# Nanobody design against a bacterial mannose-6-phosphate isomerase type II C-terminal domain-containing protein

Target sequence: MYHFTEERPWGGFENLLEADTHKVKRLVVKPGQRLSYQLHRKRQEHWFIVSGNGIATIDDKEISIQQGDTLDVAIEQKHRIANTGDEDLIFIEVQIGTYFGEDDIERLSDDYQRA

Starting nanobody, numbered sequentially along the chain: QVQLQESGGGLVAAGGSLRLSCAASGNTSNISKMGWYRQAPGKERELVASIGLLGGTKYADSVKGRFTISRDNAKNTVYLAMASLKPEDTAVYYCAAKEIITARNRRNYDDEPDYWGQGTQVTVSS

The two are predicted to dock like this:
């Protein structure tokens, strides 16, 4: 059981560190679930896969991910992560940019009708 | 190696419908995107539709609203439902598949399919 700052339909996340120039989150994606296909206008993201495996989609390219993998997401780059395994998919996200509010999001498609 | 087996082509009157199927066999565990390309006489091969492992679709503008791509991952099979067919849709239709890339190999990505079927003729009469 993970402590979440916020729960989401696909799992949840904890805010680990928040500063003027960066924000760090730990995200947990339940088996079979995935985040919305989305972009951010004011930040870039850097992901480190802690455990589990799945598929990331970056600008419509599907990329297999597993423990130890890293990916970078540029400002305005479309992205999604999906847990295609049987265990929780856990990753650390470092955000760099000018604004880190959860309202900086444009959802292109969403399994949970939030777009 | 992956083999792609196409079926469902043929002759059809304008306004009619056809459904193409493509079954993948062999070492299919690493297949991500599958799709359909077509080549009309005297033209270059063009993407018609593609579908990712997770269901994302892309369509050529000329077929949007008329063609639907779908995928059955359990059968490793992709389908192209073609409706409201026009003589301009006459072409050889090729099934294509792309191997999944890893995070480590991401920088070497290109969009060229890794595997192709032999093609199936679709002819739409006026």
């Amino acid at each position: 059981m993970y402590h979440f700052t916020e729960e989401r339909p696909w799992g949840g996340f904890e805010n680990l560190l928040e500063a003027d120039t960066h924000k760090v989150k730990r995200l947990v994606v339940k088996p079979g679930q995935r985040l919305s296909y989305q972009l951010h206008r004011k930040r870039q993201e850097h992901w480190f896969i802690v455990s589990g495996n799945g598929i990331a989609t970056i600008d419509d390219k599907e990329i297999s991910i597993q423990q130890g993998d890293t990916l970078d997401v540029a400002i305005e780059q479309k992205h999604r992560i999906a847990n295609t395994g049987d265990e929780d998919l856990i990753f650390i996200e470092v955000q760099i940019g000018t604004y880190f509010g959860e309202d900086d999001i444009e959802r292109l498609s969403d399994d949970y009708q939030r777009a | 190696q992956v083999q792609l087996q196409e079926s469902g082509g043929g002759l059809v009157a304008a306004g009619g419908s056809l459904r193409l199927s493509c079954a993948a066999s062999g070492n299919t565990s690493n297949i991500s995107k599958m799709g359909w390309y077509r080549q009309a006489p005297g033209k270059e091969r063009e993407l018609v539709a593609s579908i990712g492992l997770l269901g994302g679709t892309k369509y050529a503008d000329s077929v949007k609203g008329r063609f639907t791509i779908s995928r059955d991952n359990a059968k490793n099979t992709v389908y192209l439902a073609m409706a409201s067919l026009k003589p301009e849709d006459t072409a050889v239709y090729y099934c294509a598949a792309k191997e999944i890339i890893t995070a480590r190999n991401r920088r070497n990505y290109d969009d060229e399919p890794d595997y192709w079927g032999q093609g199936t003729q679709v002819t739409v009469s006026s």

Every structure and binding outcome described here was computed, not measured.

## CDR2 and CDR3 against the target's strands

The first mutant changed the binder's leucine 53 to aspartate, alanine 103 to tyrosine and tyrosine 109 to glutamine, and was predicted to bind far worse than the starting design, which remained the template. Leu53 had rested on the target's Ile55, Ala103 on its Asp69 and Leu71, and Tyr109 on its Lys61. The mutant could not be placed reliably. A charge beside Ile55 or crowding at position 103 may have hurt, but the effects could not be separated.

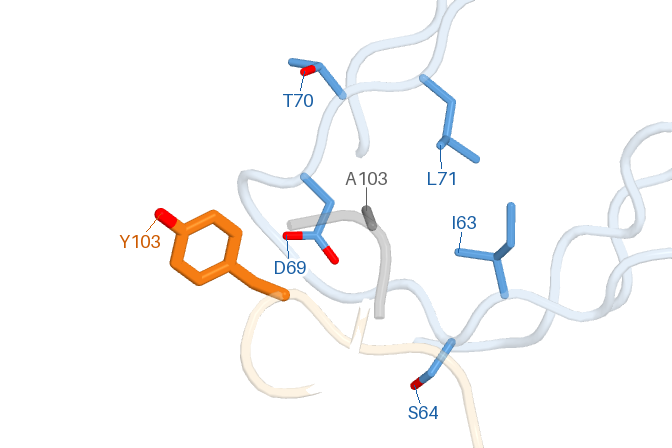
Alanine 103 to tyrosine, laid onto the template's pose near the target's Asp69 and Leu71, with the old side chain gray, the new one orange and target residues blue. Throughout, dashed lines are the polar contacts of just the one model drawn; the text goes by what most predictions agree on, which may be fewer bonds.

Computationally, the binder changing serine 32 to threonine, leucine 53 to phenylalanine and tyrosine 109 to glutamine bound less favorably than the template. Ser32 had only grazed the target's Glu62. Phenylalanine kept position 53 hydrophobic but may have been too bulky beside the target's Ile55. With no dependable pose, the cause stayed open.

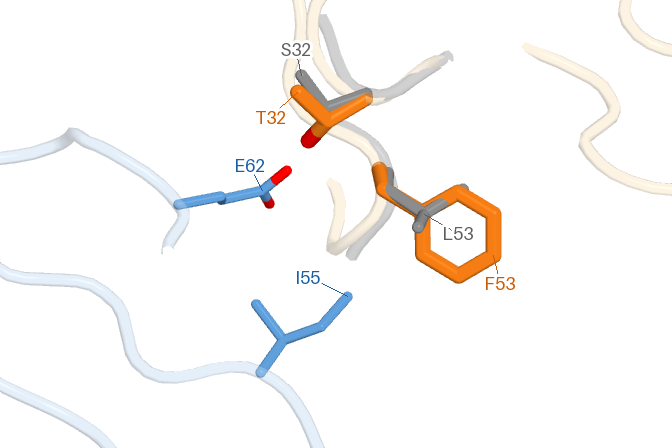
Leucine 53 to phenylalanine and serine 32 to threonine, beside the target's Ile55 and Glu62.

In a word, the prediction for glycine 52 to threonine was worse. Gly52 had lain just within reach of the target's Glu62, and the mutant's position was uncertain. Glycine takes little space and allows unusual backbone angles, either of which CDR2 may have needed.

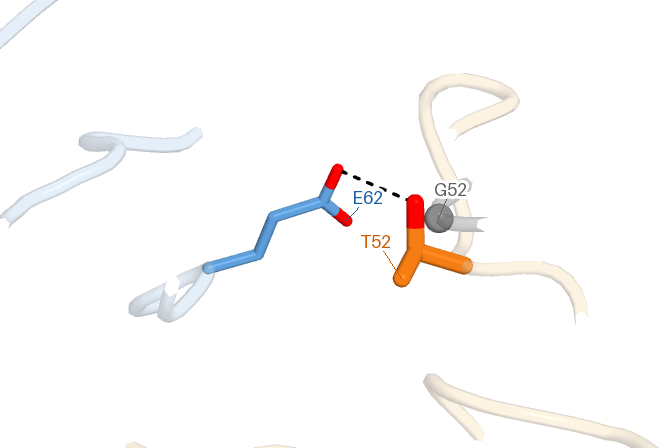
Glycine 52 to threonine, beside the target's Glu62.

Changing isoleucine 101 to leucine was predicted to leave binding about the same, so the template stayed. Leucine kept the contact with the target's Ile63 and the backbone hydrogen bond to Ser64, and also reached Lys61. However, the binder's Ala103 lost its bond to Ser64 and its contact with Leu71, perhaps cancelling the gain.

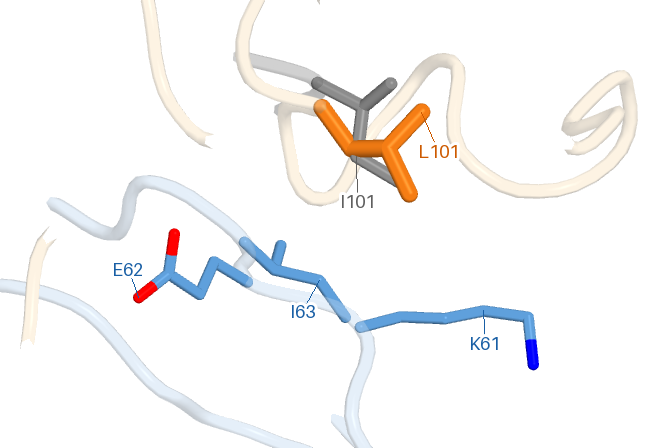
Isoleucine 101 to leucine, beside the target's Lys61, Glu62 and Ile63.

The binder carrying leucine 54 to tyrosine was computed to bind less well than the template. Leu54 had touched the target's Ile55 while its backbone hydrogen-bonded to Arg34 and Glu62. No trustworthy pose emerged, but a large ring may have been hard to fit with the backbone held so close.

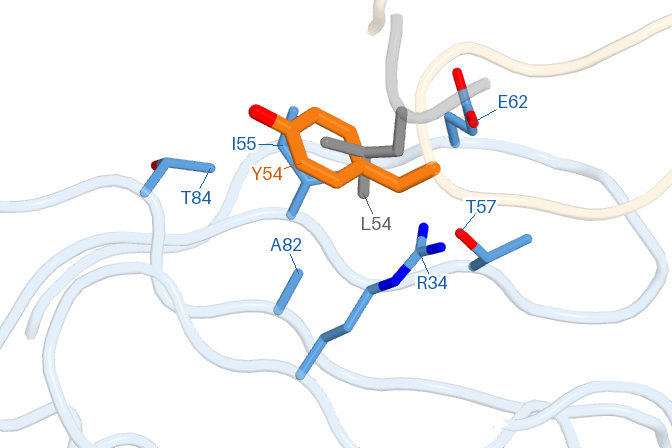
Leucine 54 to tyrosine, near the target's Arg34, Ile55 and Glu62.

For glycine 52 to asparagine, alanine 103 to serine and arginine 106 to tryptophan together, the predicted verdict was much worse. Ala103 and Arg106 had both leaned on the target's Leu71, and Gly52 had bordered its Glu62. The mutant's placement was unreliable. Filling position 52 was a plausible culprit, given the threonine result, though the other changes could have contributed.

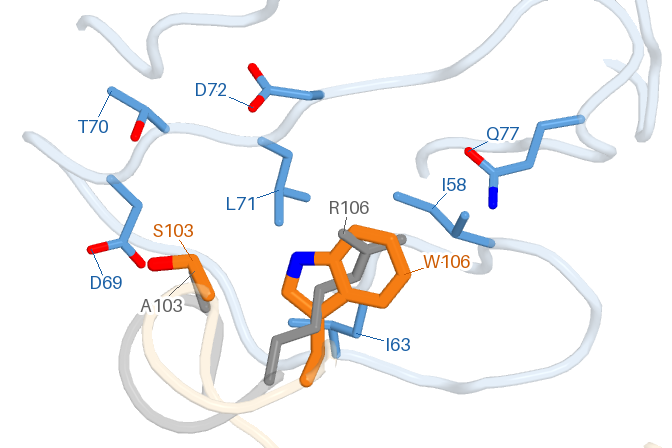
Alanine 103 to serine and arginine 106 to tryptophan, near the target's Ile63, Asp69 and Leu71.

## Around the target's Ile63 and Leu71

Introducing serine 32 to aspartate, isoleucine 100 to leucine and tyrosine 109 to phenylalanine sharply lowered predicted binding. Ile100 had covered the target's Ile63 and Ser64, and Tyr109 its Lys61. Aspartate put a negative charge where it might repel the target's Glu62, but without a settled pose no single change could be blamed.

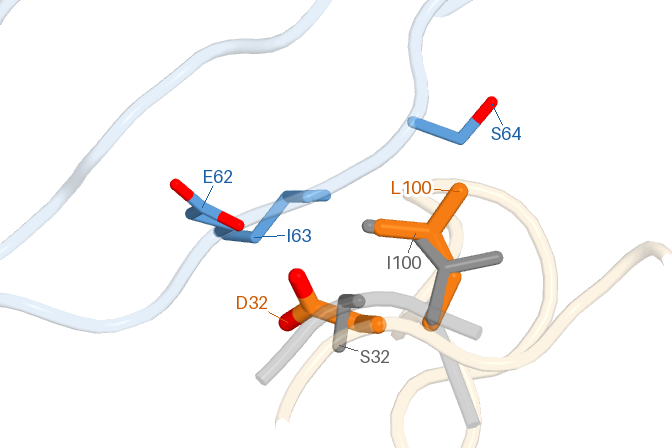
Isoleucine 100 to leucine and serine 32 to aspartate, beside the target's Glu62, Ile63 and Ser64.

Computationally, isoleucine 101 to methionine compared unfavorably with the template. Ile101 had lain against the target's Ile63 and paired its backbone with Ser64, whereas the mutant found no convincing position. Since leucine had been tolerated, the site may prefer a compact, branched side chain to a long, flexible one.

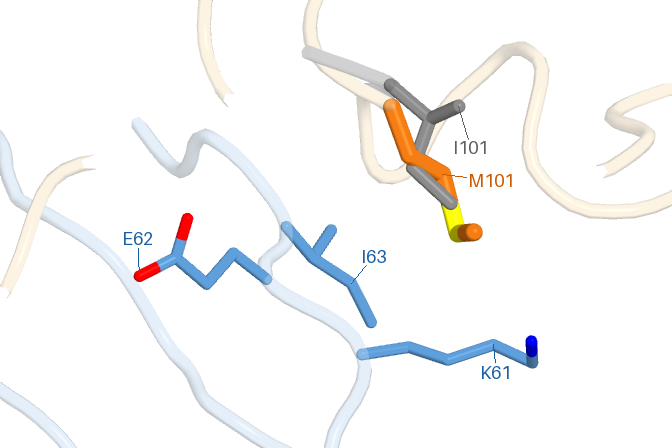
Isoleucine 101 to methionine, beside the target's Lys61, Glu62 and Ile63.

The prediction for isoleucine 100 to asparagine was far worse. It replaced a hydrocarbon side chain lying over the target's Ile63 and Ser64 with a polar amide, and the complex could no longer be modelled with confidence. An amide is costly to bury without hydrogen-bond partners, so nonpolar contact probably mattered here.

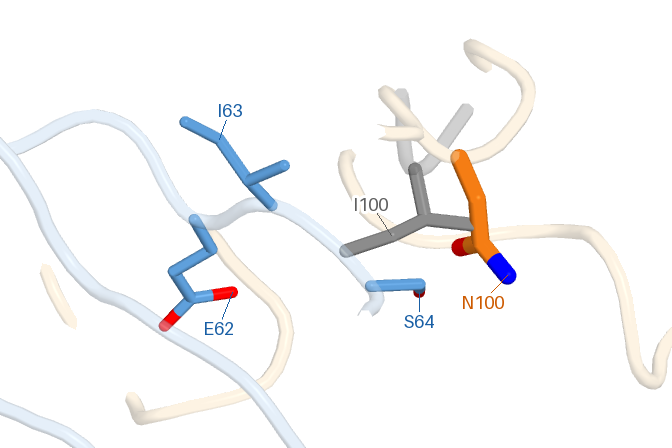
Isoleucine 100 to asparagine, beside the target's Ile63 and Ser64.

Changing arginine 106 to tyrosine raised predicted binding, and this mutant became the template. Arginine had touched only the target's Leu71. Tyrosine lay against both Ile63 and Leu71 and hydrogen-bonded to the backbone of Asp72, while the binder's Arg107 gained a salt bridge to Asp72. A ring with a polar tip seemed well suited to a hydrophobic patch edged by exposed backbone.

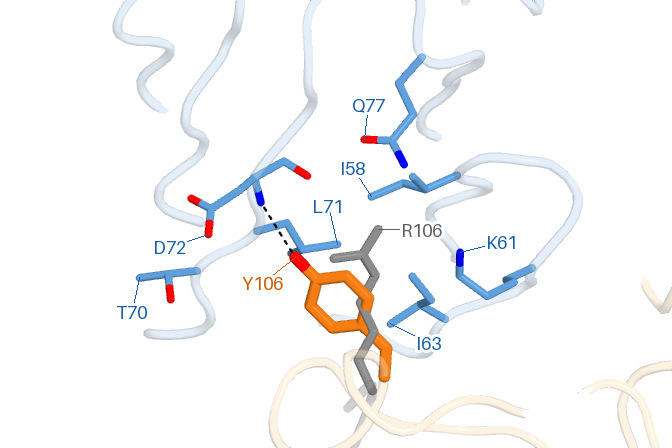
Arginine 106 to tyrosine, near the target's Ile63, Leu71 and Asp72.

The binder carrying alanine 103 to proline was computed to bind less favorably than this template. Proline added contacts with the target's Ile63 and Ile65, but the backbone hydrogen bond to Ser64 vanished; proline has no amide hydrogen to donate. The binder's Tyr106 also lost its bond to the target's Asp72, and Ile100 left Ser64. The rigid ring may have displaced its neighbors in the loop.

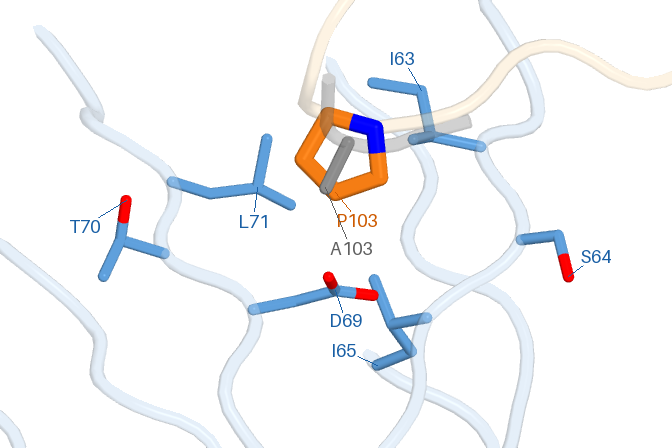
Alanine 103 to proline, among the target's Ile63, Ser64, Ile65 and Leu71.

## Around the target's Glu62 and Arg80

In a word, the prediction for leucine 54 to threonine, glycine 56 to leucine and tyrosine 109 to leucine was better, and all three entered the template. Thr54 kept the contact with the target's Ile55 and added hydrogen bonds to Glu62 and Arg80, which leucine's side chain cannot make. Leu56 reached the target's Asp60, where glycine had made no steady contact. Position 109 traded resting on the target's Lys61 for a backbone hydrogen bond to it, and Tyr106 gained one too. The binder's Ile101 shifted from Ile63 to Lys61. No change could be credited alone.

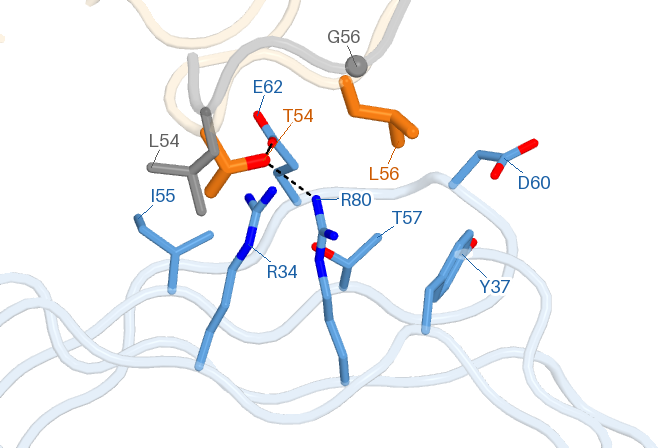
Leucine 54 to threonine and glycine 56 to leucine, near the target's Ile55, Asp60, Glu62 and Arg80.

Introducing glycine 52 to threonine into this template greatly lowered predicted binding. Where glycine had only brushed the target's Glu62, threonine pressed against it and formed a hydrogen bond. These added contacts did not explain the loss, which may instead have reflected strain in the loop.

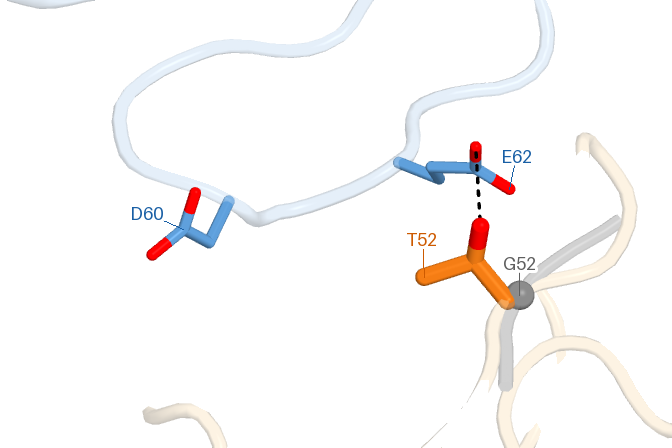
Glycine 52 to threonine, beside the target's Asp60 and Glu62.

Computationally, the binder carrying threonine 54 to tryptophan bound less well than the template. Tryptophan touched the target's Thr84 but gave up all of threonine's contacts with Arg34, Ile55, Glu62 and Arg80, and the binder's Leu56 left Asp60. New hydrogen bonds from the binder's Lys33 and Arg107 apparently did not compensate. As with tyrosine, the ring was probably too large.

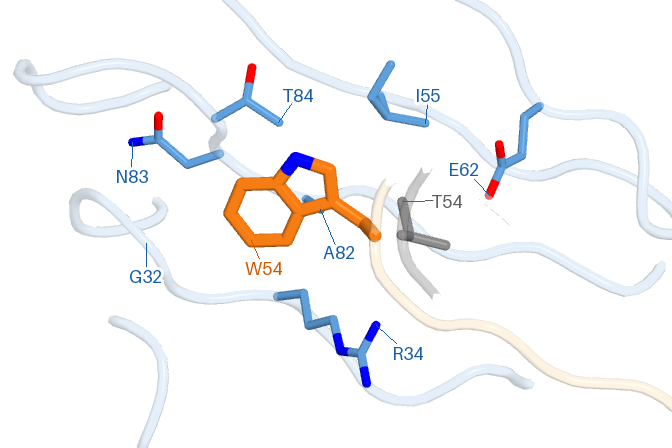
Threonine 54 to tryptophan, near the target's Arg34, Ile55, Glu62 and Thr84.

The predicted verdict on isoleucine 101 to leucine, made in this template, was better, and it was carried forward. Isoleucine had been touching the target's Lys61, with a backbone bond to Ser64. Leucine kept both, regained Ile63 and added backbone pairing with Glu62. The binder's Ser32 settled against Glu62, and Lys33 bonded to Asp60 and Glu62. These gains seemingly outweighed the loss of Thr54's side-chain bond to Glu62, Leu56's contact with Asp60 and Ala103's bond to Ser64. The same change had earlier been neutral, so its value appeared to depend on the surrounding residues.

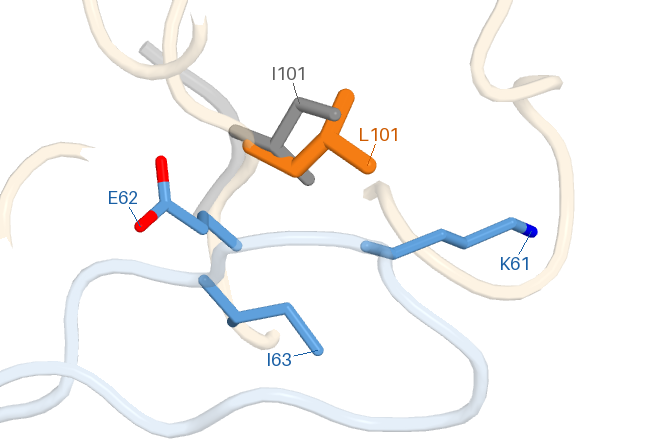
Isoleucine 101 to leucine, beside the target's Lys61, Glu62 and Ile63.

## The loops on either side of the target's central strand

Changing isoleucine 100 to tyrosine, tyrosine 106 to serine and leucine 109 to phenylalanine lowered predicted binding steeply. Ile100 had spanned the target's Glu62 to Ser64, Leu109 had bonded to Lys61, and Tyr106 had covered Ile58, Ile63 and Leu71. The mutant had no reliable pose. Serine is too small to cover that patch, though the two new rings may also have interfered.

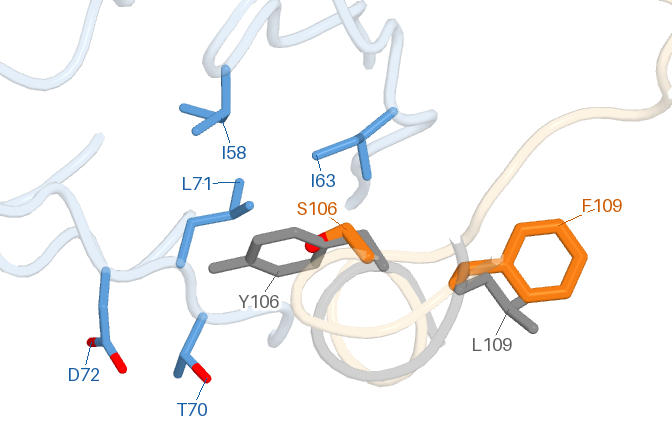
Tyrosine 106 to serine and leucine 109 to phenylalanine, near the target's Ile58, Ile63 and Leu71.

The binder combining glycine 52 to leucine, threonine 54 to leucine and tyrosine 106 to valine was computed to bind far less favorably than the template. Leu52 touched the target's Asp60 and Glu62, but Leu54 could not keep the bond to Arg80, and Val106 retained only Ile63. The binder's Lys58 also lost its salt bridge to Asp60. Each change was a plausible contributor.

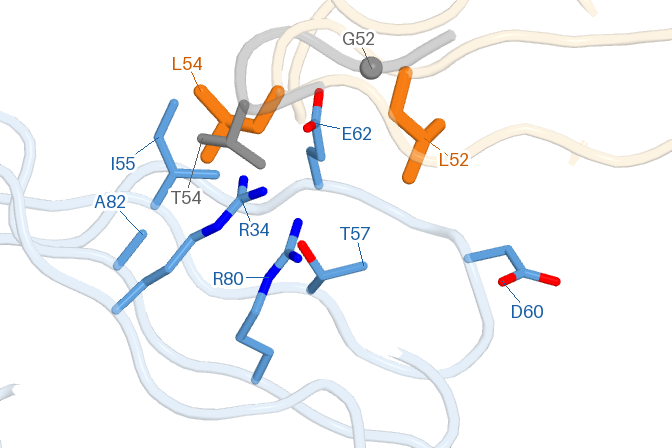
Threonine 54 to leucine and glycine 52 to leucine, near the target's Asp60, Glu62 and Arg80.

## The whole interface

The best design carried Thr54, Leu56, Leu101, Tyr106 and Leu109. It was predicted to bind far better than the starting nanobody, with a confidently modelled interface.

Final sequence: QVQLQESGGGLVAAGGSLRLSCAASGNTSNISKMGWYRQAPGKERELVASIGLTGLTKYADSVKGRFTISRDNAKNTVYLAMASLKPEDTAVYYCAAKEILTARNYRNLDDEPDYWGQGTQVTVSS

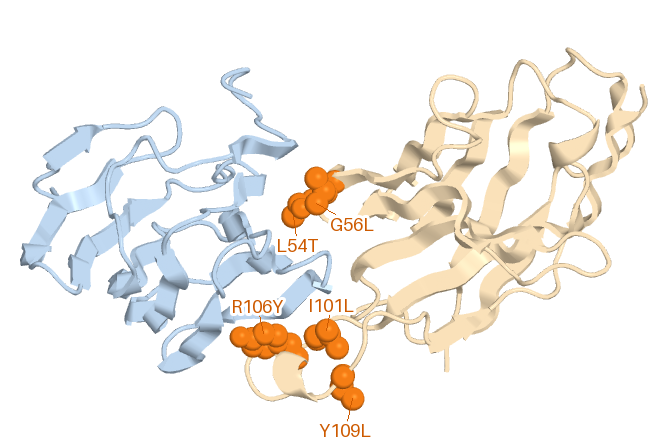
The whole final complex, with the target pale blue, the binder pale orange and side chains that differ from the start as orange spheres.

The predictions favored a binder that pairs its backbone with the target's strand from Lys61 to Ser64 and covers the neighboring hydrophobic residues. In CDR3, that meant branched nonpolar side chains, Ile100 and Leu101, over the target's Ile63, and a small Ala103 by its Asp69. Tyrosine at 106 was the best-supported choice, covering the target's Ile58, Ile63 and Leu71 while bonding to the Asp72 backbone.

In CDR2, they favored glycine at 52, leucine at 53 against the target's Ile55, and a small hydroxyl-bearing residue at 54 to reach its Arg80. Leu56 ended up against the target's Tyr37, Thr57 and Arg80, although Thr54, Leu56 and Leu109 were only ever introduced together. The binder's Lys58 and Arg107 supplied positive charges opposite the target's Asp60 and Asp72.

The predictions argued against every side chain tried at 52, large rings at 54, a polar amide at 100, methionine at 101 and proline at 103. Shrinking residue 106 also looked unfavorable, though it was tested only alongside other changes.